User: How does a small protein grip a surface crowded with arginine, lysine and histidine, where charged groups sit beside nonpolar patches? My target is Cas6/Csy4, a type I-F CRISPR-associated endoribonuclease from Gammaproteobacteria, and I have a 66-residue minibinder.

Target: MIMDSYFEIRAIPDPELLQSAIVANLMQKIHGLLPAYQGRVGLSFPGYGQARTLGGIVRLHGCAPDLERLNFEVRNNPDVRSYGLISDVSSVPGSVKGYAKFQRLHAKGNSHLRRLQQRHRARGTWTKELEESISKKYTLKVSCPHVVLKSASTGQSRFLLFIERCGSDSSADGEFNAYGLSKTATVPLF

Starting binder: MELVIYSDGELELMPDGDPVNAEYYDSLEDLLDFEGPKFLENIYNNYDIEVIERDSEFIVLRLERR

Modelled complex:
């Protein structure tokens, strides 16, 4: 997979909406478009971690033909234009700062933990390593950047998407999901 | 890969069967929305599906790539 191109959508400041709400709206619209690209388009967040948020920039990564098509689609979406400034498609710089995976942080509350523990104890798979991993994820959730999204099927339910950035010195190939996130594929940081 | 479906609709997906790497979803809708429409297509076309455990509170599916 050649991810040599990118473009950005920068949240337009609004007196009535938080930047995070604007980014959530942009991500919701991108989510509707990404399945047509069959996992070839990934997201990064250049301002990740600012004020414990994703920042105000959504960066889309992929090959030039895919991104030119996607750029055209977002420019023709009035909701995206209302909330974001859309850049042209550009080449990724020859020298990057590194790579990262942007992935969902999966952590659940105490009732789920109890059910999980009971099941794994019965199977003999409840280990100290598992217990520590679950505790760590729950702790990480407290400060993890997130967006509040609406359910795609109804638009009435609220859904929290917590996003981790996991840095790496080298790239890794893979597919991105419908939100442009992946546990395996990296995007360049620059 | 193992998928646990709880009676209240919550899901636990273990890609390598390793619970340390588990992904948690509030519902099947959450999983499909997050992964995209190709998730079900890929599973149906490329995996054998076996119910390996049944309980009053959950079922466990084993998904093995063909």
């Amino acid at each position: 997979m050649i991810m040599d191109s990118y473009f950005e959508i920068r949240a337009i400041p609004d007196p009535e909406l938080l930047q995070s709400a604007i980014v959530a709206n942009l991500m919701q619209k991108i989510h509707g478009l990404l399945p047509a690209y069959q996992g070839r388009v990934g997201l990064s967040f250049p301002g990740y971690g600012q004020a414990r948020t994703l920042g105000g920039i959504v960066r889309l990564h992929g090959c030039a033909p895919d991104l030119e098509r996607l750029n055209f689609e977002v420019r023709n979406n009035p909701d995206v234009r209302s909330y974001g400034l859309i850049s042209d498609v550009s080449s990724v710089p020859g020298s990057v700062k590194g790579y990262a995976k942007f992935q969902r942080l999966h952590a659940k509350g105490n009732s789920h933990l109890r059910r999980l523990q009971q099941r794994h104890r019965a199977r003999g798979t409840w280990t100290k390593e598992l217990e520590e991993s679950i505790s760590k994820k729950y702790t990480l959730k407290v400060s993890c950047p997130h967006v509040v999204l609406k359910s795609a099927s109804t638009g009435q339910s609220r859904f929290l998407l917590f996003i981790e950035r996991c840095g790496s010195d080298s790239s890794a190939d893979g597919e991105f999901n419908a939100y442009g996130l992946s546990k395996t594929a990296t995007v360049p940081l620059f | 890969m193992e998928l646990v479906i709880y009676s209240d609709g919550e899901l636990e997906l273990m890609p390598d069967g390793d619970p340390v790497n588990a992904e948690y979803y509030d519902s099947l809708e959450d999983l499909l929305d997050f992964e995209g429409p190709k998730f079900l297509e890929n599973i149906y076309n490329n995996y054998d599906i076996e119910v390996i455990e049944r309980d009053s509170e959950f079922i466990v599916l084993r998904l093995e790539r063909r």

Expert: It has to pay for stripping water from those groups by offering well-placed partners. All the structures and outcomes discussed here are computed predictions, with no experimental measurement behind them. Each trial mutates the incumbent, meaning the best design so far.

User: Would the E23D variant be preferred over the starting design for engaging the target?

Expert: No, the starting design is predicted to bind better and stays. Its E23, in strand 3, rests against target H106 and K183 and forms a salt bridge with the lysine. Aspartate keeps the charge with less reach, but the variant has no reliable pose to show what changes.

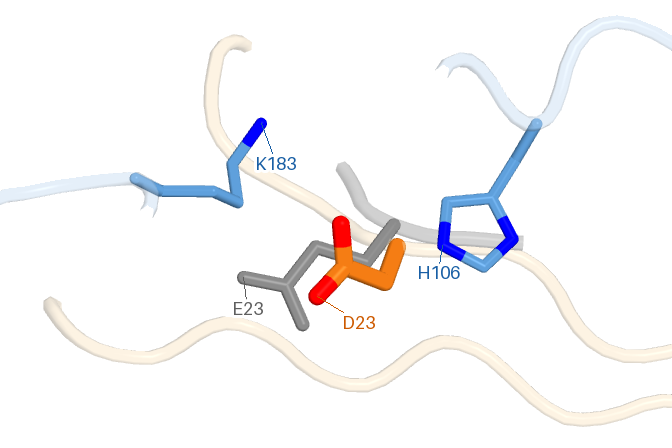
E23D near target H106 and K183, with the old side chain gray, the new one orange and target residues blue. In every panel, a dashed line is a polar contact in that particular model; the description keeps to bonds found in a majority of the models.

User: Say what D30E does to the interaction with the target.

Expert: It greatly tightens the predicted interaction and becomes the incumbent. Either acid at this helix 1 position pairs with target R104. Elsewhere, binder E23 gains a hydrogen bond to target H106, and binder Y24 a backbone hydrogen bond to R104. The longer side chain may preserve the salt bridge while letting strand 3 settle.

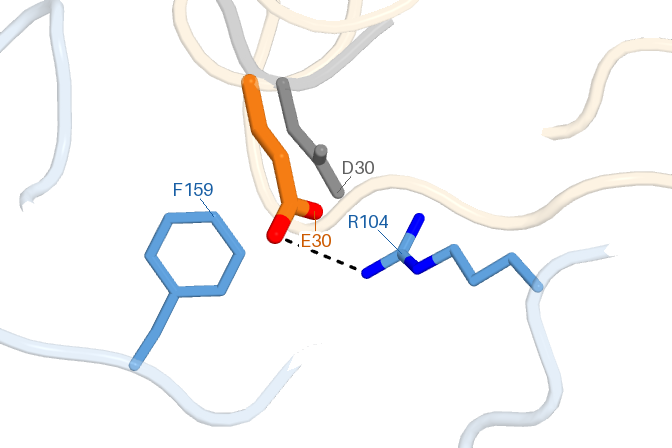
D30E with target R104 and F159.

User: I'm tempted to drop D26Y from the panel. Would that mean missing a better binder?

Expert: No, drop it; predicted binding declines. Binder D26, in a loop, forms a salt bridge with target K108, whereas tyrosine finds no lasting partner. The hydrogen bonds just gained also vanish, and new contacts from binder V20 apparently cannot compensate.

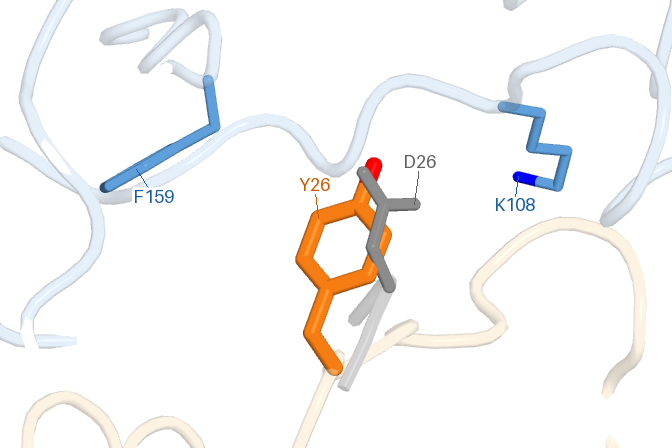
D26Y with target K108 and F159.

User: Would E12Q be preferred over the incumbent?

Expert: No, the incumbent is predicted to bind far better. In binder strand 2, E12's salt bridge to target R119 becomes a hydrogen bond. Glutamine is nearly the same size, which suggests that the negative charge is what matters.

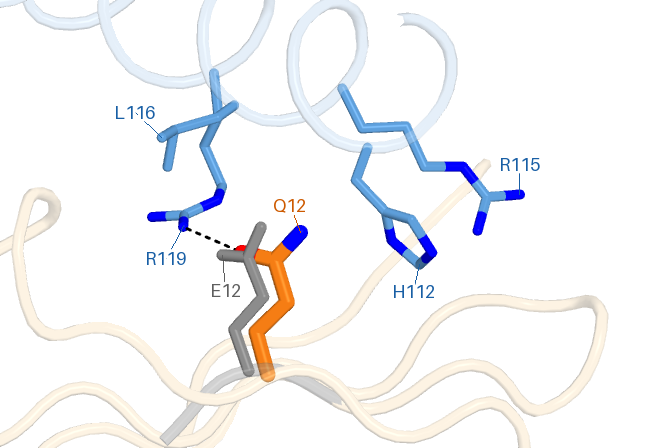
E12Q with target H112, R115, L116 and R119.

User: Say what D33L does to the interaction.

Expert: It sharply loosens the modelled interaction. Binder D33, in helix 1, hydrogen-bonds to target H31 and Y179 and lies against that tyrosine. Leucine's side chain cannot make such bonds, a plausible cause, although the variant's placement is uncertain.

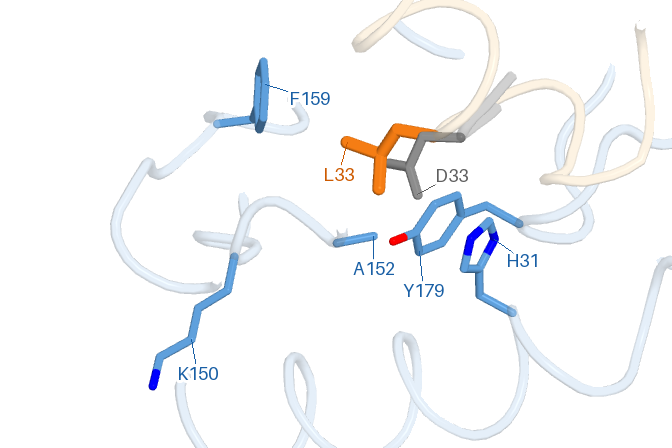
D33L with target H31, K150, A152, F159 and Y179.

User: Would dropping E12P mean missing a better binder?

Expert: No, expected binding falls steeply, and no dependable pose emerges. Proline removes the acid that pairs with target R119 and may also distort binder strand 2.

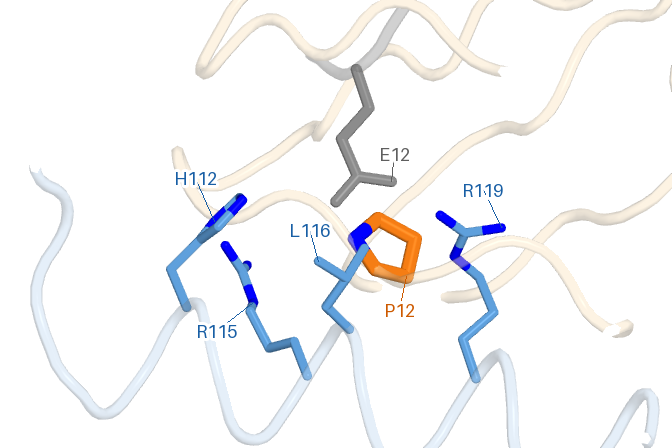
E12P laid onto the earlier design's pose, with target H112, R115, L116 and R119.

User: Would I52W engage the target better than the incumbent?

Expert: No, its predicted binding is far worse. Binder I52, in strand 4, only grazes target R123, and tryptophan makes no persistent target contact. Binder E29 gains a hydrogen bond to target S151, so the contacts do not explain the loss.

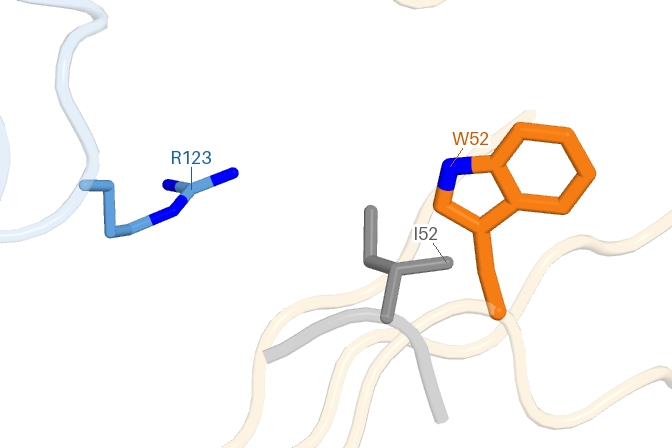
I52W with target R123.

User: What does E12R do to the interaction?

Expert: It loosens it greatly in the prediction. The variant cannot be placed with confidence, but it puts a positive charge where the binder had an acid paired with target R119, so repulsion is a reasonable inference.

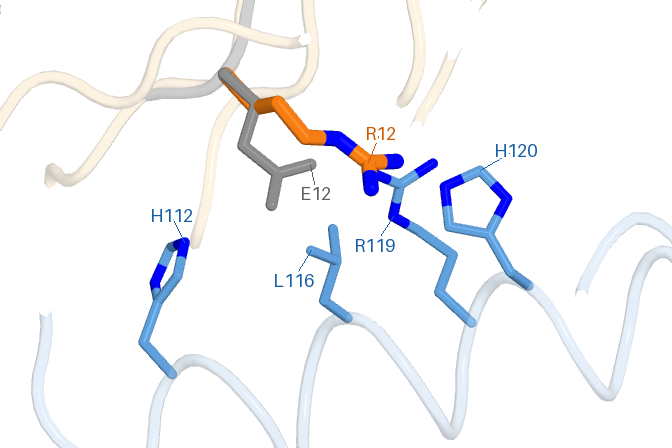
E12R laid onto the earlier design's pose, with target H112, L116, R119 and H120.

User: I'm tempted to skip E12Y. Would I miss a better binder?

Expert: No, computed binding is much weaker and the pose is unresolved. Tyrosine cannot replace the salt bridge to target R119. Glutamine, proline, arginine and tyrosine differ widely, so their shared lack of negative charge is the simplest explanation.

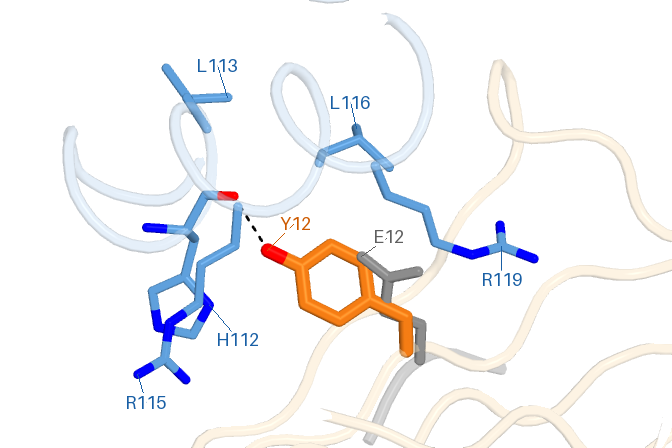
E12Y with target H112, L113, R115, L116 and R119.

User: Would D33E be preferred over the incumbent?

Expert: No; neither is predicted to bind better, so D33 stays. Glutamate still engages target H31 and Y179 and also reaches S151, A152, S153 and F159. Binder E10 gains a salt bridge to target K108, while binder E23 loses its hydrogen bond to target H106. Either acid seems to fit, and wider contact brings no clear benefit.

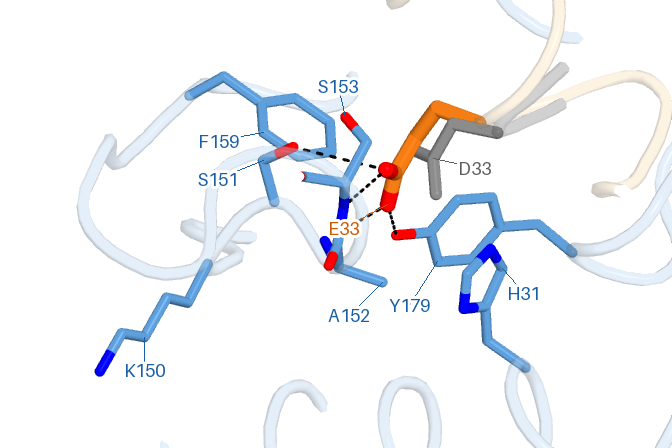
D33E with target H31, K150, S151, A152, S153, F159 and Y179.

User: Say what E23D does now that the incumbent carries D30E.

Expert: It tightens the predicted interaction, making E23D/D30E the incumbent. Binder D23 keeps the hydrogen bond to target H106 and the contact with K183, and adds a salt bridge to that lysine. The same mutation loses in the starting design, so D30E may position strand 3 where the shorter acid fits.

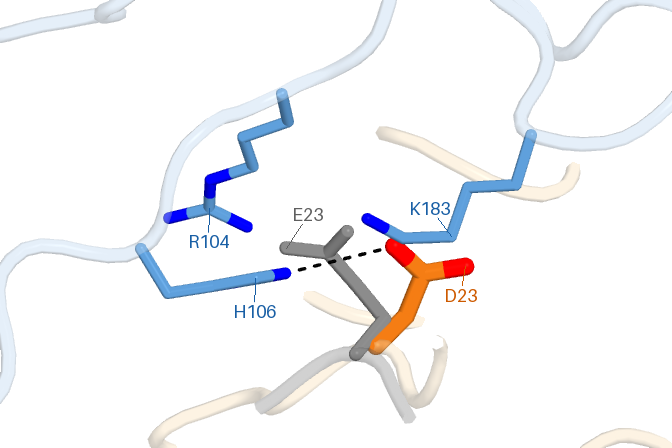
E23D with target R104, H106 and K183.

User: If I leave Y6H out, do I miss a better binder?

Expert: No, predicted binding declines. Both rings at this strand 1 position lie against target R119, and binder E10 gains a hydrogen bond to target H112. The larger tyrosine may cover the arginine better, but the contacts give no clear cause.

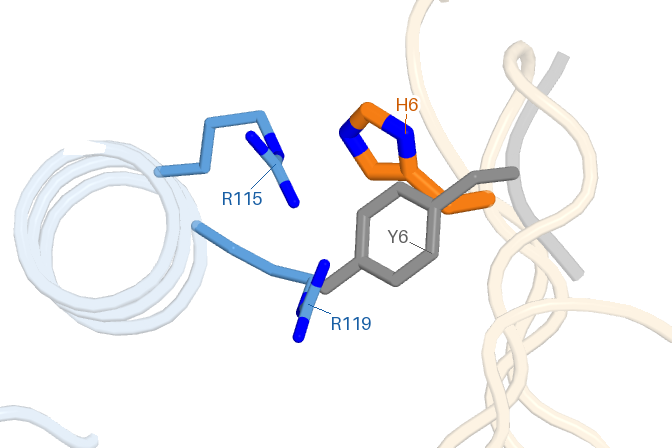
Y6H with target R115 and R119.

User: Would P19D be preferred for engaging the target?

Expert: No, the incumbent is expected to bind far better. Its loop residue P19 nestles against target H120 and L130. Aspartate forms salt bridges with target R119 and R123 and a hydrogen bond to H120, but leaves L130. The binder also shifts, and its D26 loses the salt bridge to target K108. The new charge pairs apparently cannot replace proline's fit.

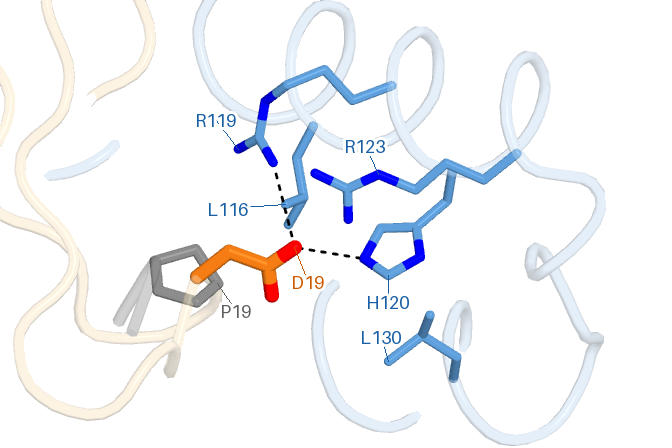
P19D with target L116, R119, H120, R123 and L130.

User: Say what P19E does to the interaction.

Expert: It greatly loosens the computed interaction, leaving no trustworthy pose. With both acids faring poorly, this loop probably depends on proline's rigidity or its nonpolar contact with target H120 and L130.

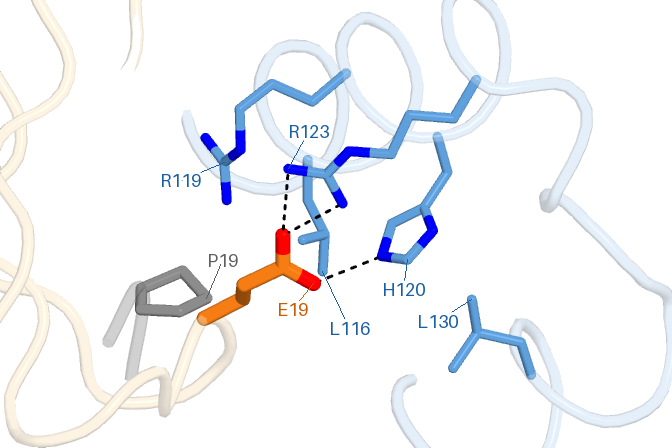
P19E with target L116, R119, H120, R123 and L130.

User: I'm tempted to drop Y24H. Would that cost me a better binder?

Expert: No, it is predicted to bind about the same, so Y24 stays in strand 3. Histidine keeps the backbone hydrogen bond to target H106 and adds a hydrogen bond to H112, but gives up packing against H106 and L116. Binder V20 and N21 gain contacts, while binder D26 and E30 lose their salt bridges and D33 a hydrogen bond. These changes may cancel.

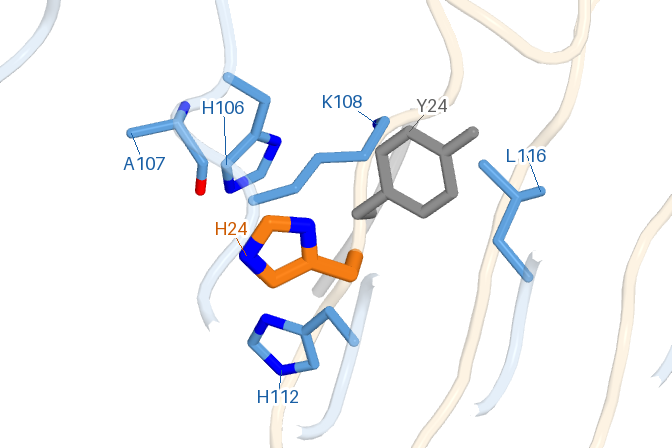
Y24H with target H106, A107, K108, H112 and L116.

User: Would N21L be preferred over the incumbent?

Expert: No, the incumbent binds better in the prediction. Either residue in this binder loop merely brushes target K183, so the contacts leave the decline unexplained.

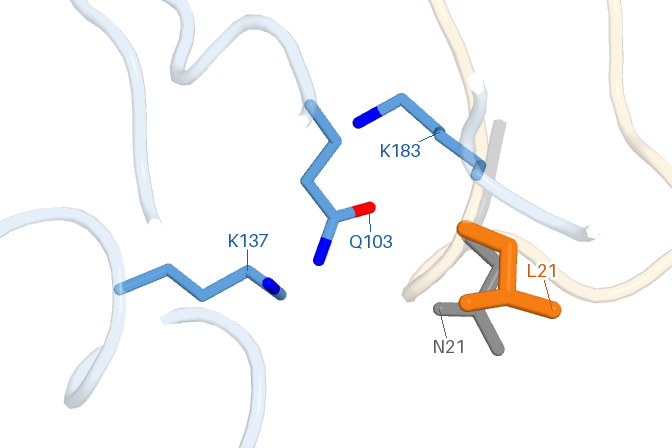
N21L with target Q103, K137 and K183.

User: What does I52T do to the interaction?

Expert: Nothing notable; the predicted interaction holds, and I52 stays. Neither residue keeps in contact with the target, though binder V20 gains packing against target K137. This strand 4 position seems to tolerate a small branched residue better than bulky tryptophan.

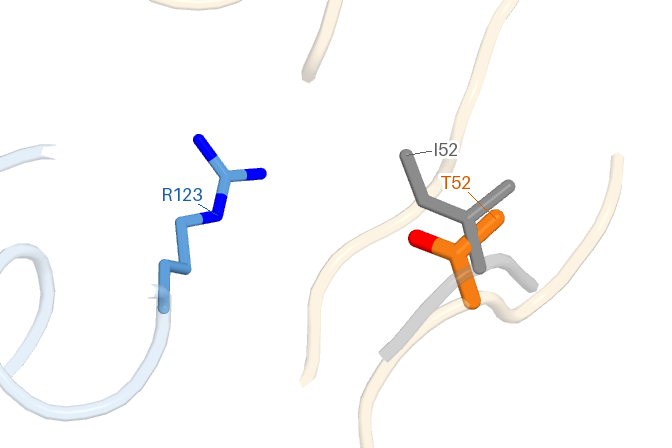
I52T with target R123.

User: I'm tempted to drop G17N. Would that mean missing a better binder?

Expert: Yes, keep it; it is predicted to bind better and becomes the incumbent. Neither loop residue contacts the target steadily. However, binder E10 and Y24 gain hydrogen bonds to target H112 and Y138 respectively, and binder V20 settles against target K137. The benefit is probably indirect, perhaps through a less flexible loop.

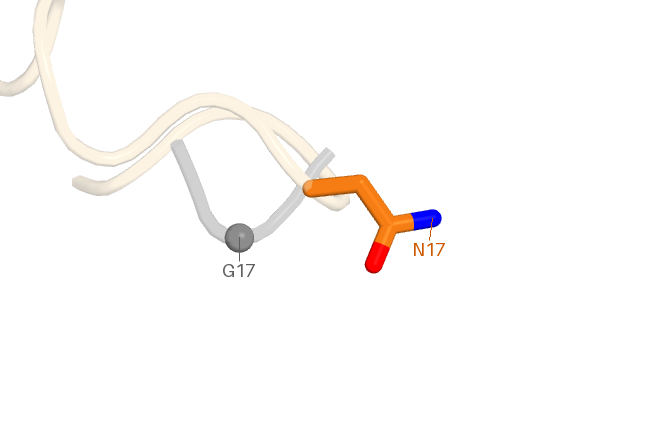
G17N, with no target residue close enough to be drawn.

User: Which design is best overall?

Expert: G17N/E23D/D30E, which is predicted to bind far better than the start and has a confidently modelled interface.

Final binder: MELVIYSDGELELMPDNDPVNADYYDSLEELLDFEGPKFLENIYNNYDIEVIERDSEFIVLRLERR

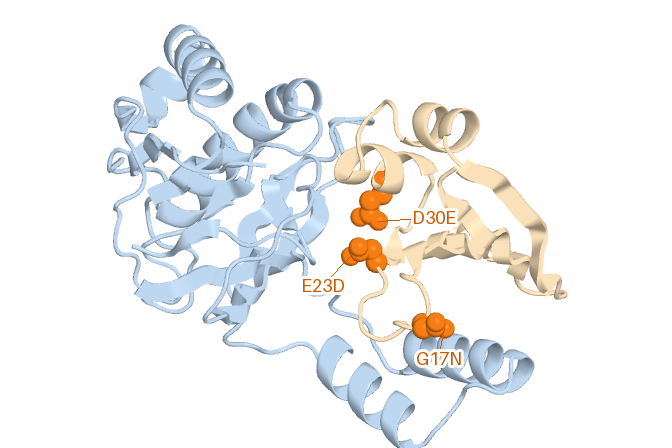
The whole final complex, with the target pale blue, the binder pale orange and the side chains changed by G17N/E23D/D30E as orange spheres.

User: What does this target want from a binder?

Expert: The predictions favor precisely placed acids: binder E12 against target R119, D26 against target K108, and the longer E30 against target R104. With E30 present, they prefer the shorter D23 beside target H106 and K183. Binder position 33 accepts either acid near target H31 and Y179.

They also favor proline at binder position 19 against target H120 and L130, tyrosine over histidine at 6, and asparagine at loop positions 17 and 21. Tyrosine and histidine serve about equally at 24. Binder F34 sits among target R104, F159, L161 and Y179, and binder E2, D8, E10 and E53 pair with target R115 or R123, though no trial probes these binder positions.

The predictions argue against removing the acids at binder positions 12, 26 and 33, placing tryptophan at 52, or trading P19 for an acid. Even on this positively charged surface, a new salt bridge appears to help only when the surrounding fit survives.